Q: What surface of the target does this binder cover?

A: The target is a bacterial nucleotidyltransferase, and the 67-residue minibinder lies along one of its strands and over the neighbouring helices. All structures and binding outcomes here are computed, not measured.

Q: The target sequence is: MYKYVEDKQFLSRMRSLCGEIMQDLCHTLKEEYDIGASFYLVGSGARNLILQNANQPIDLDYNLEITRIDDWEDCKEIKECVRKAFNIVLREYGWSDCQDSTSSLTTEKRHFNQGNSTEFSMDICIVCEDTDGNYHRLIHDKRCFPNRYFWNQAPNSRNIREKAKYIKEKGKWTLVREQYLKIKKQYLTSNDYNHSSFICYIEAVNNVYNSRKHWN

The starting binder is: MTITITITRRDDGDDVAYYIEIKVSQDDPDGNEYYQSYLEAPPGSDAERLRALGDHIEKFRRRHVLL

Backbone model:
């Protein structure tokens, strides 16, 4: 059964801890590698659309934005520096080293020893912004021999953000939450794991926005 | 809705750092919003570093379409 996580104290604790880890990561990148970075909590964690299916862990998605580096094109070195810095930070918190996946660095599952013991993990996507304001994601393509690392331009989401703002300004965000839950349930109950939370979010926002003349 | 902007100047003698954390928390009946970002200013004069923190506030606003 899928439902929104409604434990506000747990969400606050989880987000606060993970935000501290991300601040430490940015600091470590500066100190160890002279890399400038910032971060943003993104995805369902930022939109307060965190769903829980019984016993499944929560994933918190962060964009780590590289803002200053000597060599923007050495994508392998960039990811290695971030991975090494992240592992330094994780070890200080007593966490295991992160996993290097295609589009991210992912932590082990953790839980609090007291209170809500729901498991959670962090998923860090390395990004940069080009001079036109477009975001690029650092990709580690493991299917190639040798493995390839490159900047891949992320989809433009500007019009979705404007639609979301309009819905919120009209006090109708609950309709988006209802649509997102419905869409996510449909994909999960059919074992369709190919539809990311972002795609489901886009669909939910568009559905609500496109039906706006029928609101009430 | 609570917007918290924390600007910190840390001076460890030989090393001065400027950084900003932005948190937005919104508790309303339609749902909760939570946004968070962080930037440490790049090296530069005090004026240049503070400007970089101000630019981050505008980037955060634009990205989240808050104001």
């Amino acid at each position: 059964m899928y439902k929104y996580v409604e434990d506000k104290q747990f969400l606050s604790r989880m987000r606060s801890l993970c935000g501290e880890i991300m601040q430490d990561l940015c600091h470590t990148l500066k100190e160890e590698y002279d890399i400038g970075a910032s971060f943003y909590l993104v995805g369902s964690g930022a939109r307060n659309l965190i769903l829980q299916n019984a016993n499944q862990p929560i994933d918190l998605d962060y964009n780590l934005e590289i803002t200053r580096i000597d060599d923007w094109e050495d994508c392998k070195e960039i990811k290695e520096c971030v991975r090494k810095a992240f592992n330094i930070v994780l070890r200080e918190y007593g966490w295991s080293d992160c996993q290097d996946s295609t589009s991210s660095l992912t932590t082990e599952k953790r839980h609090f020893n007291q209170g809500n013991s729901t498991e959670f993990s962090m998923d860090i996507c390395i990004v940069c912004e080009d001079t036109d304001g477009n975001y690029h994601r650092l990709i580690h393509d493991k299917r190639c021999f040798p493995n390839r690392y490159f900047w891949n331009q992320a989809p433009n989401s500007r019009n979705i953000r404007e639609k979301a703002k309009y819905i919120k300004e009209k006090g109708k965000w609950t309709l988006v939450r209802e649509q997102y839950l419905k869409i996510k349930k449909q994909y999960l109950t059919s074992n369709d794991y190919n539809h990311s939370s972002f795609i489901c979010y886009i669909e939910a926002v568009n559905n609500v926005y496109n039906s706006r003349k029928h609101w009430n | 809705m609570t917007i918290t902007i924390t600007i910190t100047r840390r001076d460890d003698g030989d090393d001065v750092a400027y950084y900003i954390e932005i948190k937005v928390s919104q508790d309303d009946p339609d749902g909760n919003e939570y946004y968070q970002s962080y930037l440490e200013a790049p090296p530069g004069s005090d004026a240049e570093r503070l400007r970089a923190l101000g630019d981050h506030i505008e980037k955060f606003r634009r990205r989240h379409v808050l104001l």

Call the best design so far the parent. With valine in place of binder Glu33 and serine in place of Tyr34, does the variant still hold on as well?

A: No, it is predicted to hold on far less well, with no reliable placement. In the parent, Glu33 forms a salt bridge with target Lys168, and Tyr34 rests against target Arg15 and Leu41. Either loss could be responsible.

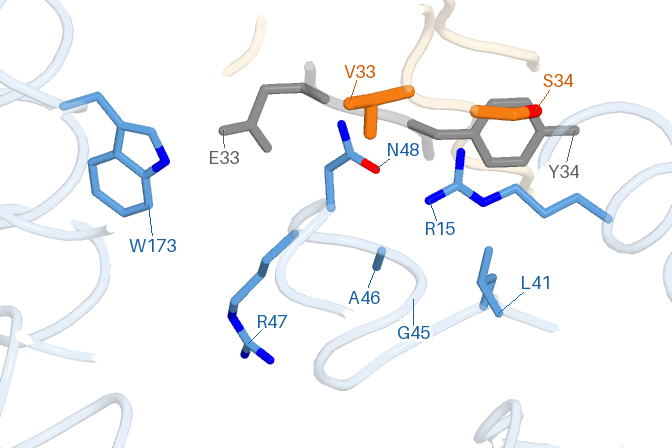
Valine and serine (orange) in place of Glu33 and Tyr34 (gray), overlaid on the parent's pose near target Arg15, Leu41 and Ala46 (blue). The close-ups each come from a single predicted structure, whose polar contacts are dashed; the text goes by what most predictions agree on, which may be fewer bonds.

Q: True or false: arginine in place of Lys59 would outperform the parent.

A: False, a tie is predicted. Lysine pairs with target Glu65 and Glu129, whereas arginine keeps the charge but only grazes target Tyr40 and Glu129. Lysine stays.

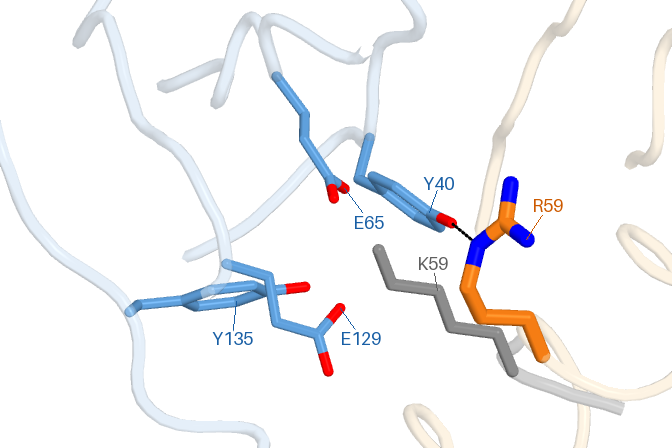
Arginine in place of Lys59, near target Tyr40, Glu65 and Glu129.

Q: Is tryptophan in place of Tyr34 an improvement or a regression?

A: Neither; predicted binding is on par. The larger ring keeps the packing against target Arg15 and Leu41, and the backbone hydrogen bond to target Ala46 survives. Tyrosine stays.

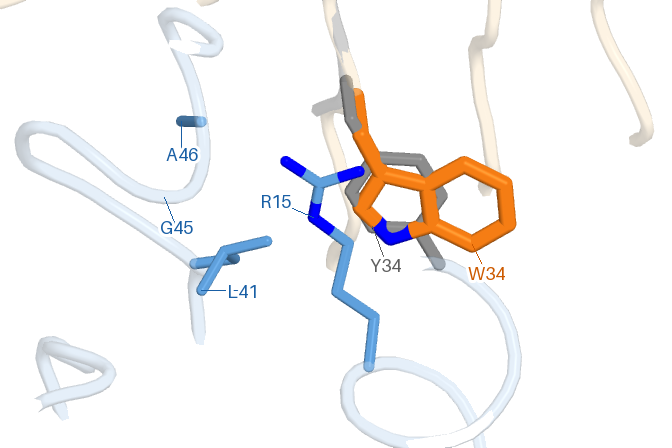
Tryptophan in place of Tyr34, near target Arg15, Leu41 and Ala46.

Q: With lysine in place of Asp30 and phenylalanine in place of Tyr35, does the binder hold on as well?

A: Yes, just as well in the model. The pose shifts, position 30 loses its backbone hydrogen bond to target Thr174, and phenylalanine, lacking the hydroxyl that bonds to target Lys168, merely brushes target Ala46. Those bonds seem dispensable here. Neither swap is kept.

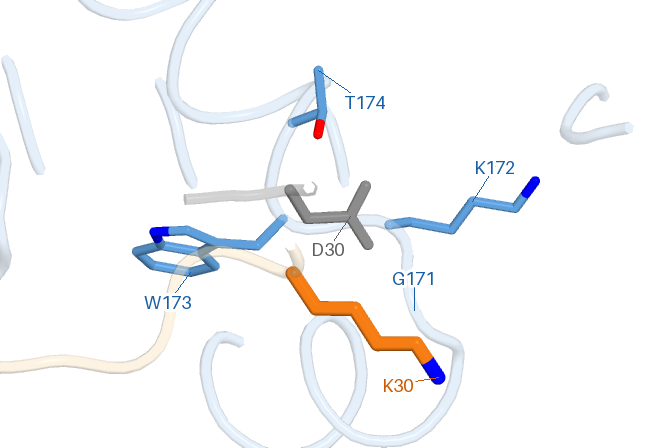
Lysine in place of Asp30, near target Trp173 and Thr174.

Q: True or false: aspartate in place of Ser25, with phenylalanine in place of His56, would outperform the parent.

A: True, it is predicted to bind better and becomes the parent. Position 25 has no lasting target contact either way. Phenylalanine, like histidine, lies against target Tyr40, and binder Asp15 gains a salt bridge to target Lys30. A less polar ring may suit that tyrosine, but neither swap can be credited alone.

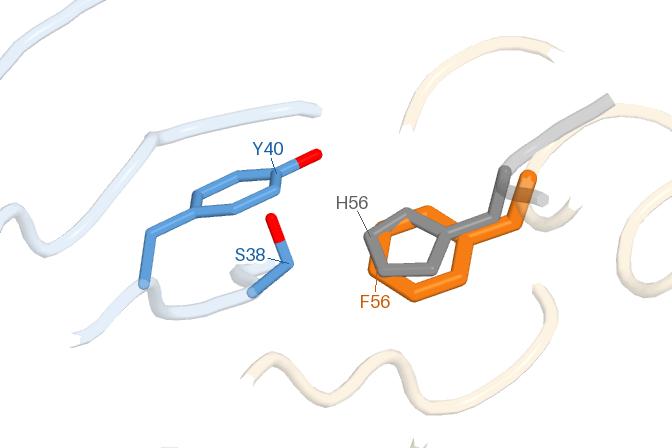
Phenylalanine in place of His56, near target Ser38 and Tyr40.

Q: Is aspartate in place of Glu33 an improvement or a regression?

A: A predicted regression. The salt bridge with target Lys168 remains, but the packing against it goes, suggesting that glutamate's extra length matters.

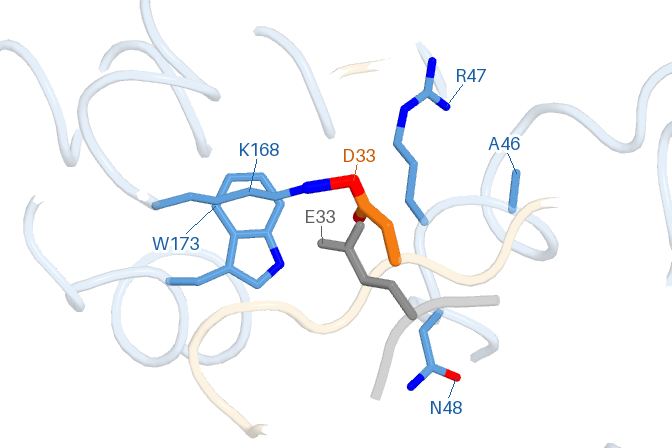
Aspartate in place of Glu33, near target Lys168 and Trp173.

Q: Does this parent still hold on as well with tryptophan in place of Tyr34?

A: No, its predicted grip weakens. Packing against target Arg15 and Leu41 and the backbone bond to target Ala46 give way to glancing contacts. Given the earlier tie, tolerance for the bulkier ring seems to depend on the rest of the binder.

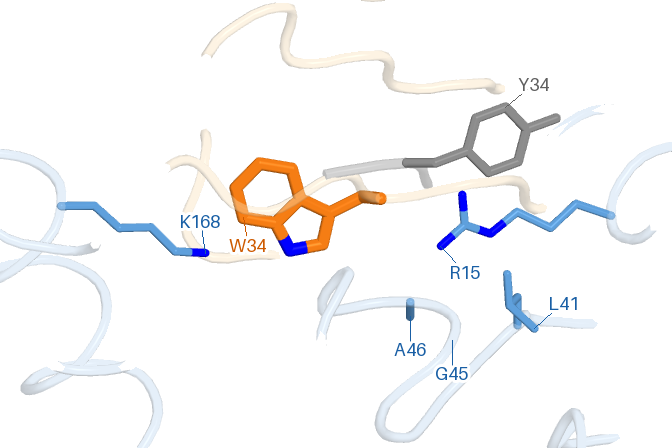
Tryptophan in place of Tyr34, near target Arg15, Ala46 and Lys168.

Q: True or false: tyrosine in place of Gln36 would outperform the parent.

A: False, it is expected to underperform badly, with no dependable pose. Glutamine sits against target Phe39 and pairs backbones with target Leu41. A bulky ring may disrupt that strand pairing.

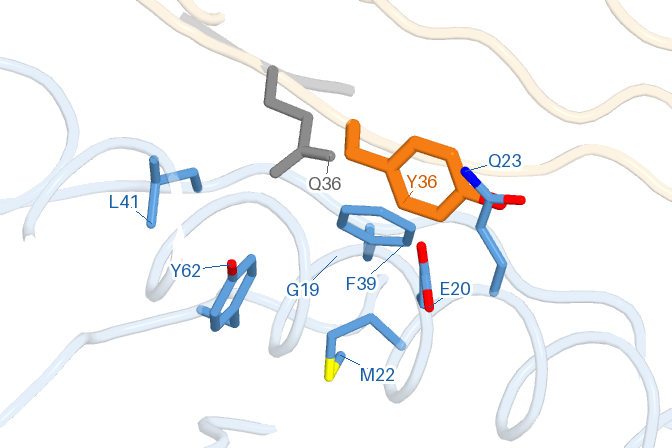
Tyrosine in place of Gln36, overlaid on the parent's pose near target Phe39, Leu41 and Tyr62.

Q: Is isoleucine in place of Asp30 an improvement or a regression?

A: Neither; it is modelled on par. Aspartate touches target Trp173 and hydrogen-bonds to target Thr174, while isoleucine leans on target Lys168. This loop position appears permissive, and aspartate stays.

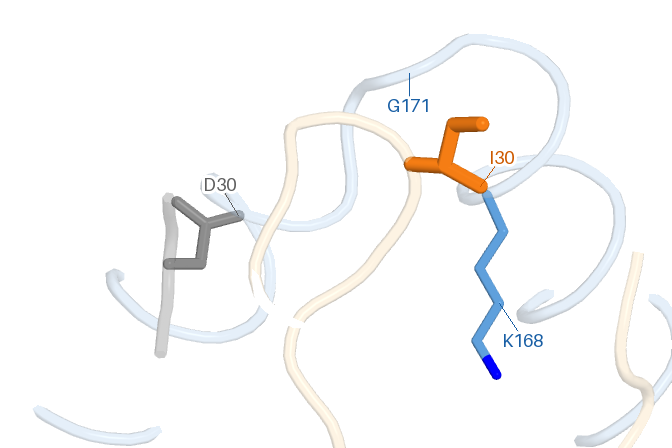
Isoleucine in place of Asp30, with the parent overlaid on the new pose near target Lys168 and Gly171.

Q: With aspartate in place of Asn32 and tyrosine in place of Phe56, does the variant hold on as well?

A: No, it is predicted to hold on less well. Position 32 loses its backbone hydrogen bond to target Asn48, and position 56 trades packing against target Tyr40 for a hydrogen bond to target Ser38. Either could contribute.

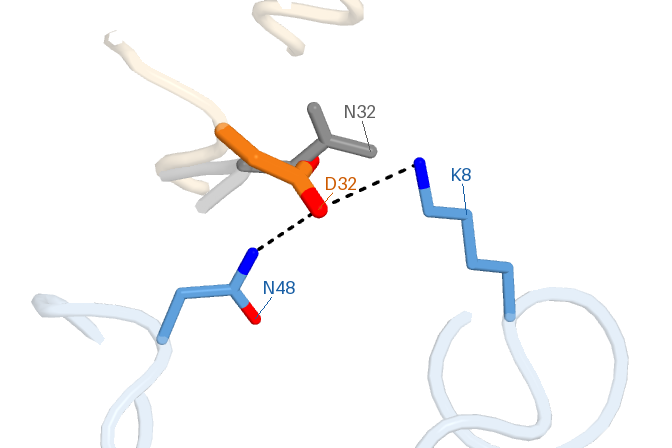
Aspartate in place of Asn32, near target Lys8 and Asn48.

Q: True or false: serine in place of Asp25, with tyrosine in place of Phe56, would outperform the parent.

A: False, it is predicted to underperform. The binder adopts a different pose, and position 56 leaves target Tyr40 without finding a steady partner. Position 25 still has none, though an indirect effect remains possible.

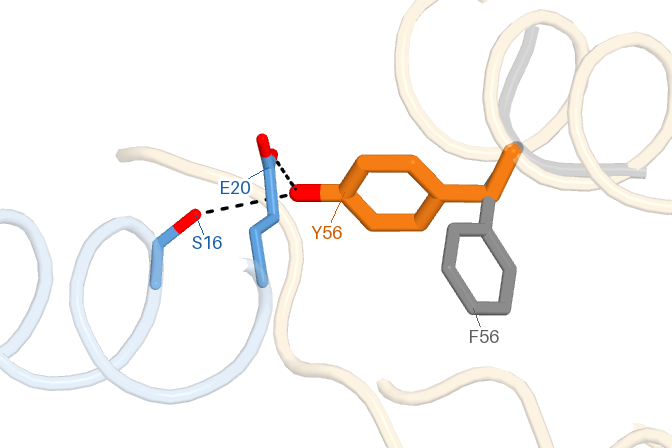
Tyrosine in place of Phe56, with the parent overlaid on the new pose near target Ser16 and Glu20.

Q: Is asparagine in place of Tyr38 an improvement or a regression?

A: A large predicted regression, leaving the binder's placement uncertain. Tyrosine covers target Gln23, Cys26 and Phe39, pairing backbones with the last. Small, polar asparagine probably cannot fill that patch.

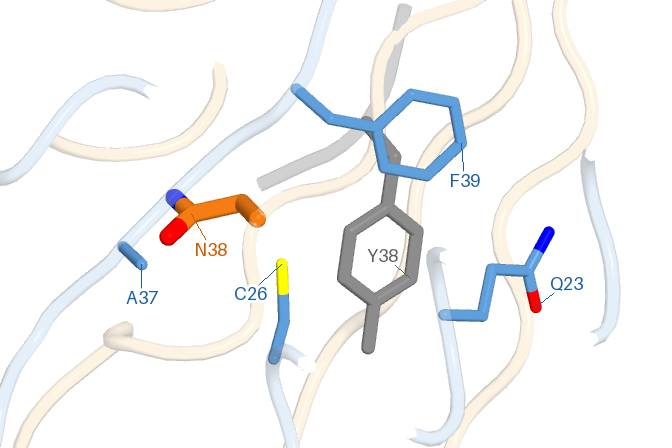
Asparagine in place of Tyr38, overlaid on the parent's pose near target Gln23, Cys26 and Phe39.

Q: With serine in place of Asp11, does the binder hold on as well?

A: Yes, and far better by prediction, making this the parent. Neither residue steadily touches the target, but the pose shifts. Binder Arg10 now meets target Gln23 and forms a salt bridge with target Asp24, and binder Asp12 hydrogen-bonds to target His27. Some contacts go, including binder Glu21's bond to target Gln23. Removing a charge from this acidic stretch may help its neighbours settle.

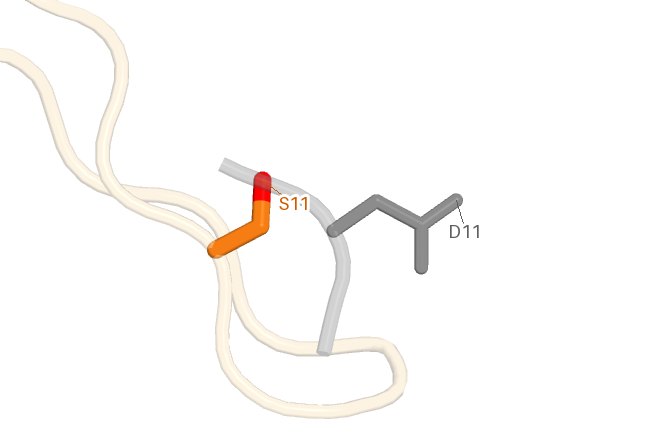
Serine in place of Asp11, with the parent overlaid on the new pose and no target residue close enough to draw.

Q: True or false: tyrosine in place of Phe56, alone, would outperform this parent.

A: False, its computed binding is far worse. The ring leaves target Tyr40, the pose shifts, and those new Arg10 and Asp12 contacts vanish. The added hydroxyl appears ill suited here, consistent with both earlier variants carrying it.

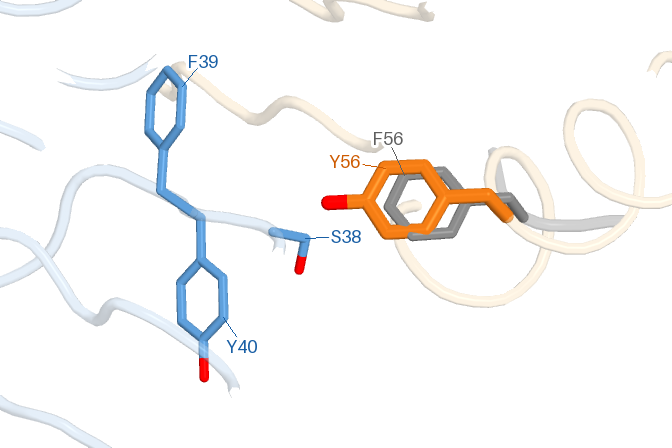
Tyrosine in place of Phe56, near target Ser38, Phe39 and Tyr40.

Q: Is aspartate in place of Pro29, with glutamate in place of Leu66, an improvement or a regression?

A: Neither; predicted binding is on par, so the parent stays. The original residues hardly engage the target, whereas aspartate pairs with target Lys8 and glutamate with target Arg47 and Lys168. These salt bridges may only repay the cost of shedding water.

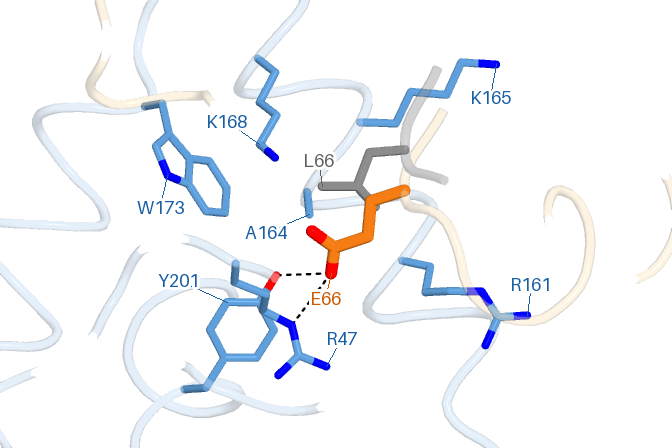
Glutamate in place of Leu66, near target Arg47, Arg161, Lys168 and Tyr201.

Q: Which design comes out best?

A: The one carrying Ser11, Asp25 and Phe56, predicted to bind far better than the start, with a confidently modelled interface: MTITITITRRSDGDDVAYYIEIKVDQDDPDGNEYYQSYLEAPPGSDAERLRALGDFIEKFRRRHVLL

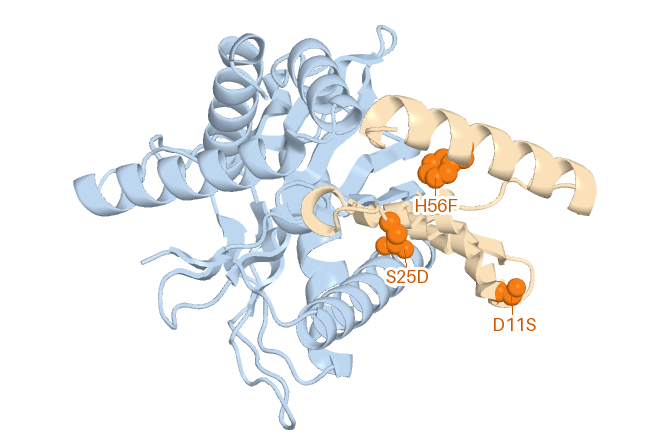
The final complex, with the target pale blue, the binder pale orange and side chains that differ from the start as orange spheres.

Q: What does this target want from a binder?

A: The predictions favor a strand paired with the target's backbone, carrying long, acidic Glu33 for target Lys168, aromatic Tyr34 for target Arg15 and Leu41, slender Gln36, and a large ring at 38 over target Cys26 and Phe39. They also favor nonpolar Phe56 against target Tyr40, and serine over aspartate at 11, apparently so that its neighbours can reach the target's helix. They argue against shortening 33 or 38, a bulky ring at 36 and tyrosine at 56. Tryptophan at 34 is neutral at best, and extra salt bridges from the binder's loops bring no clear predicted gain.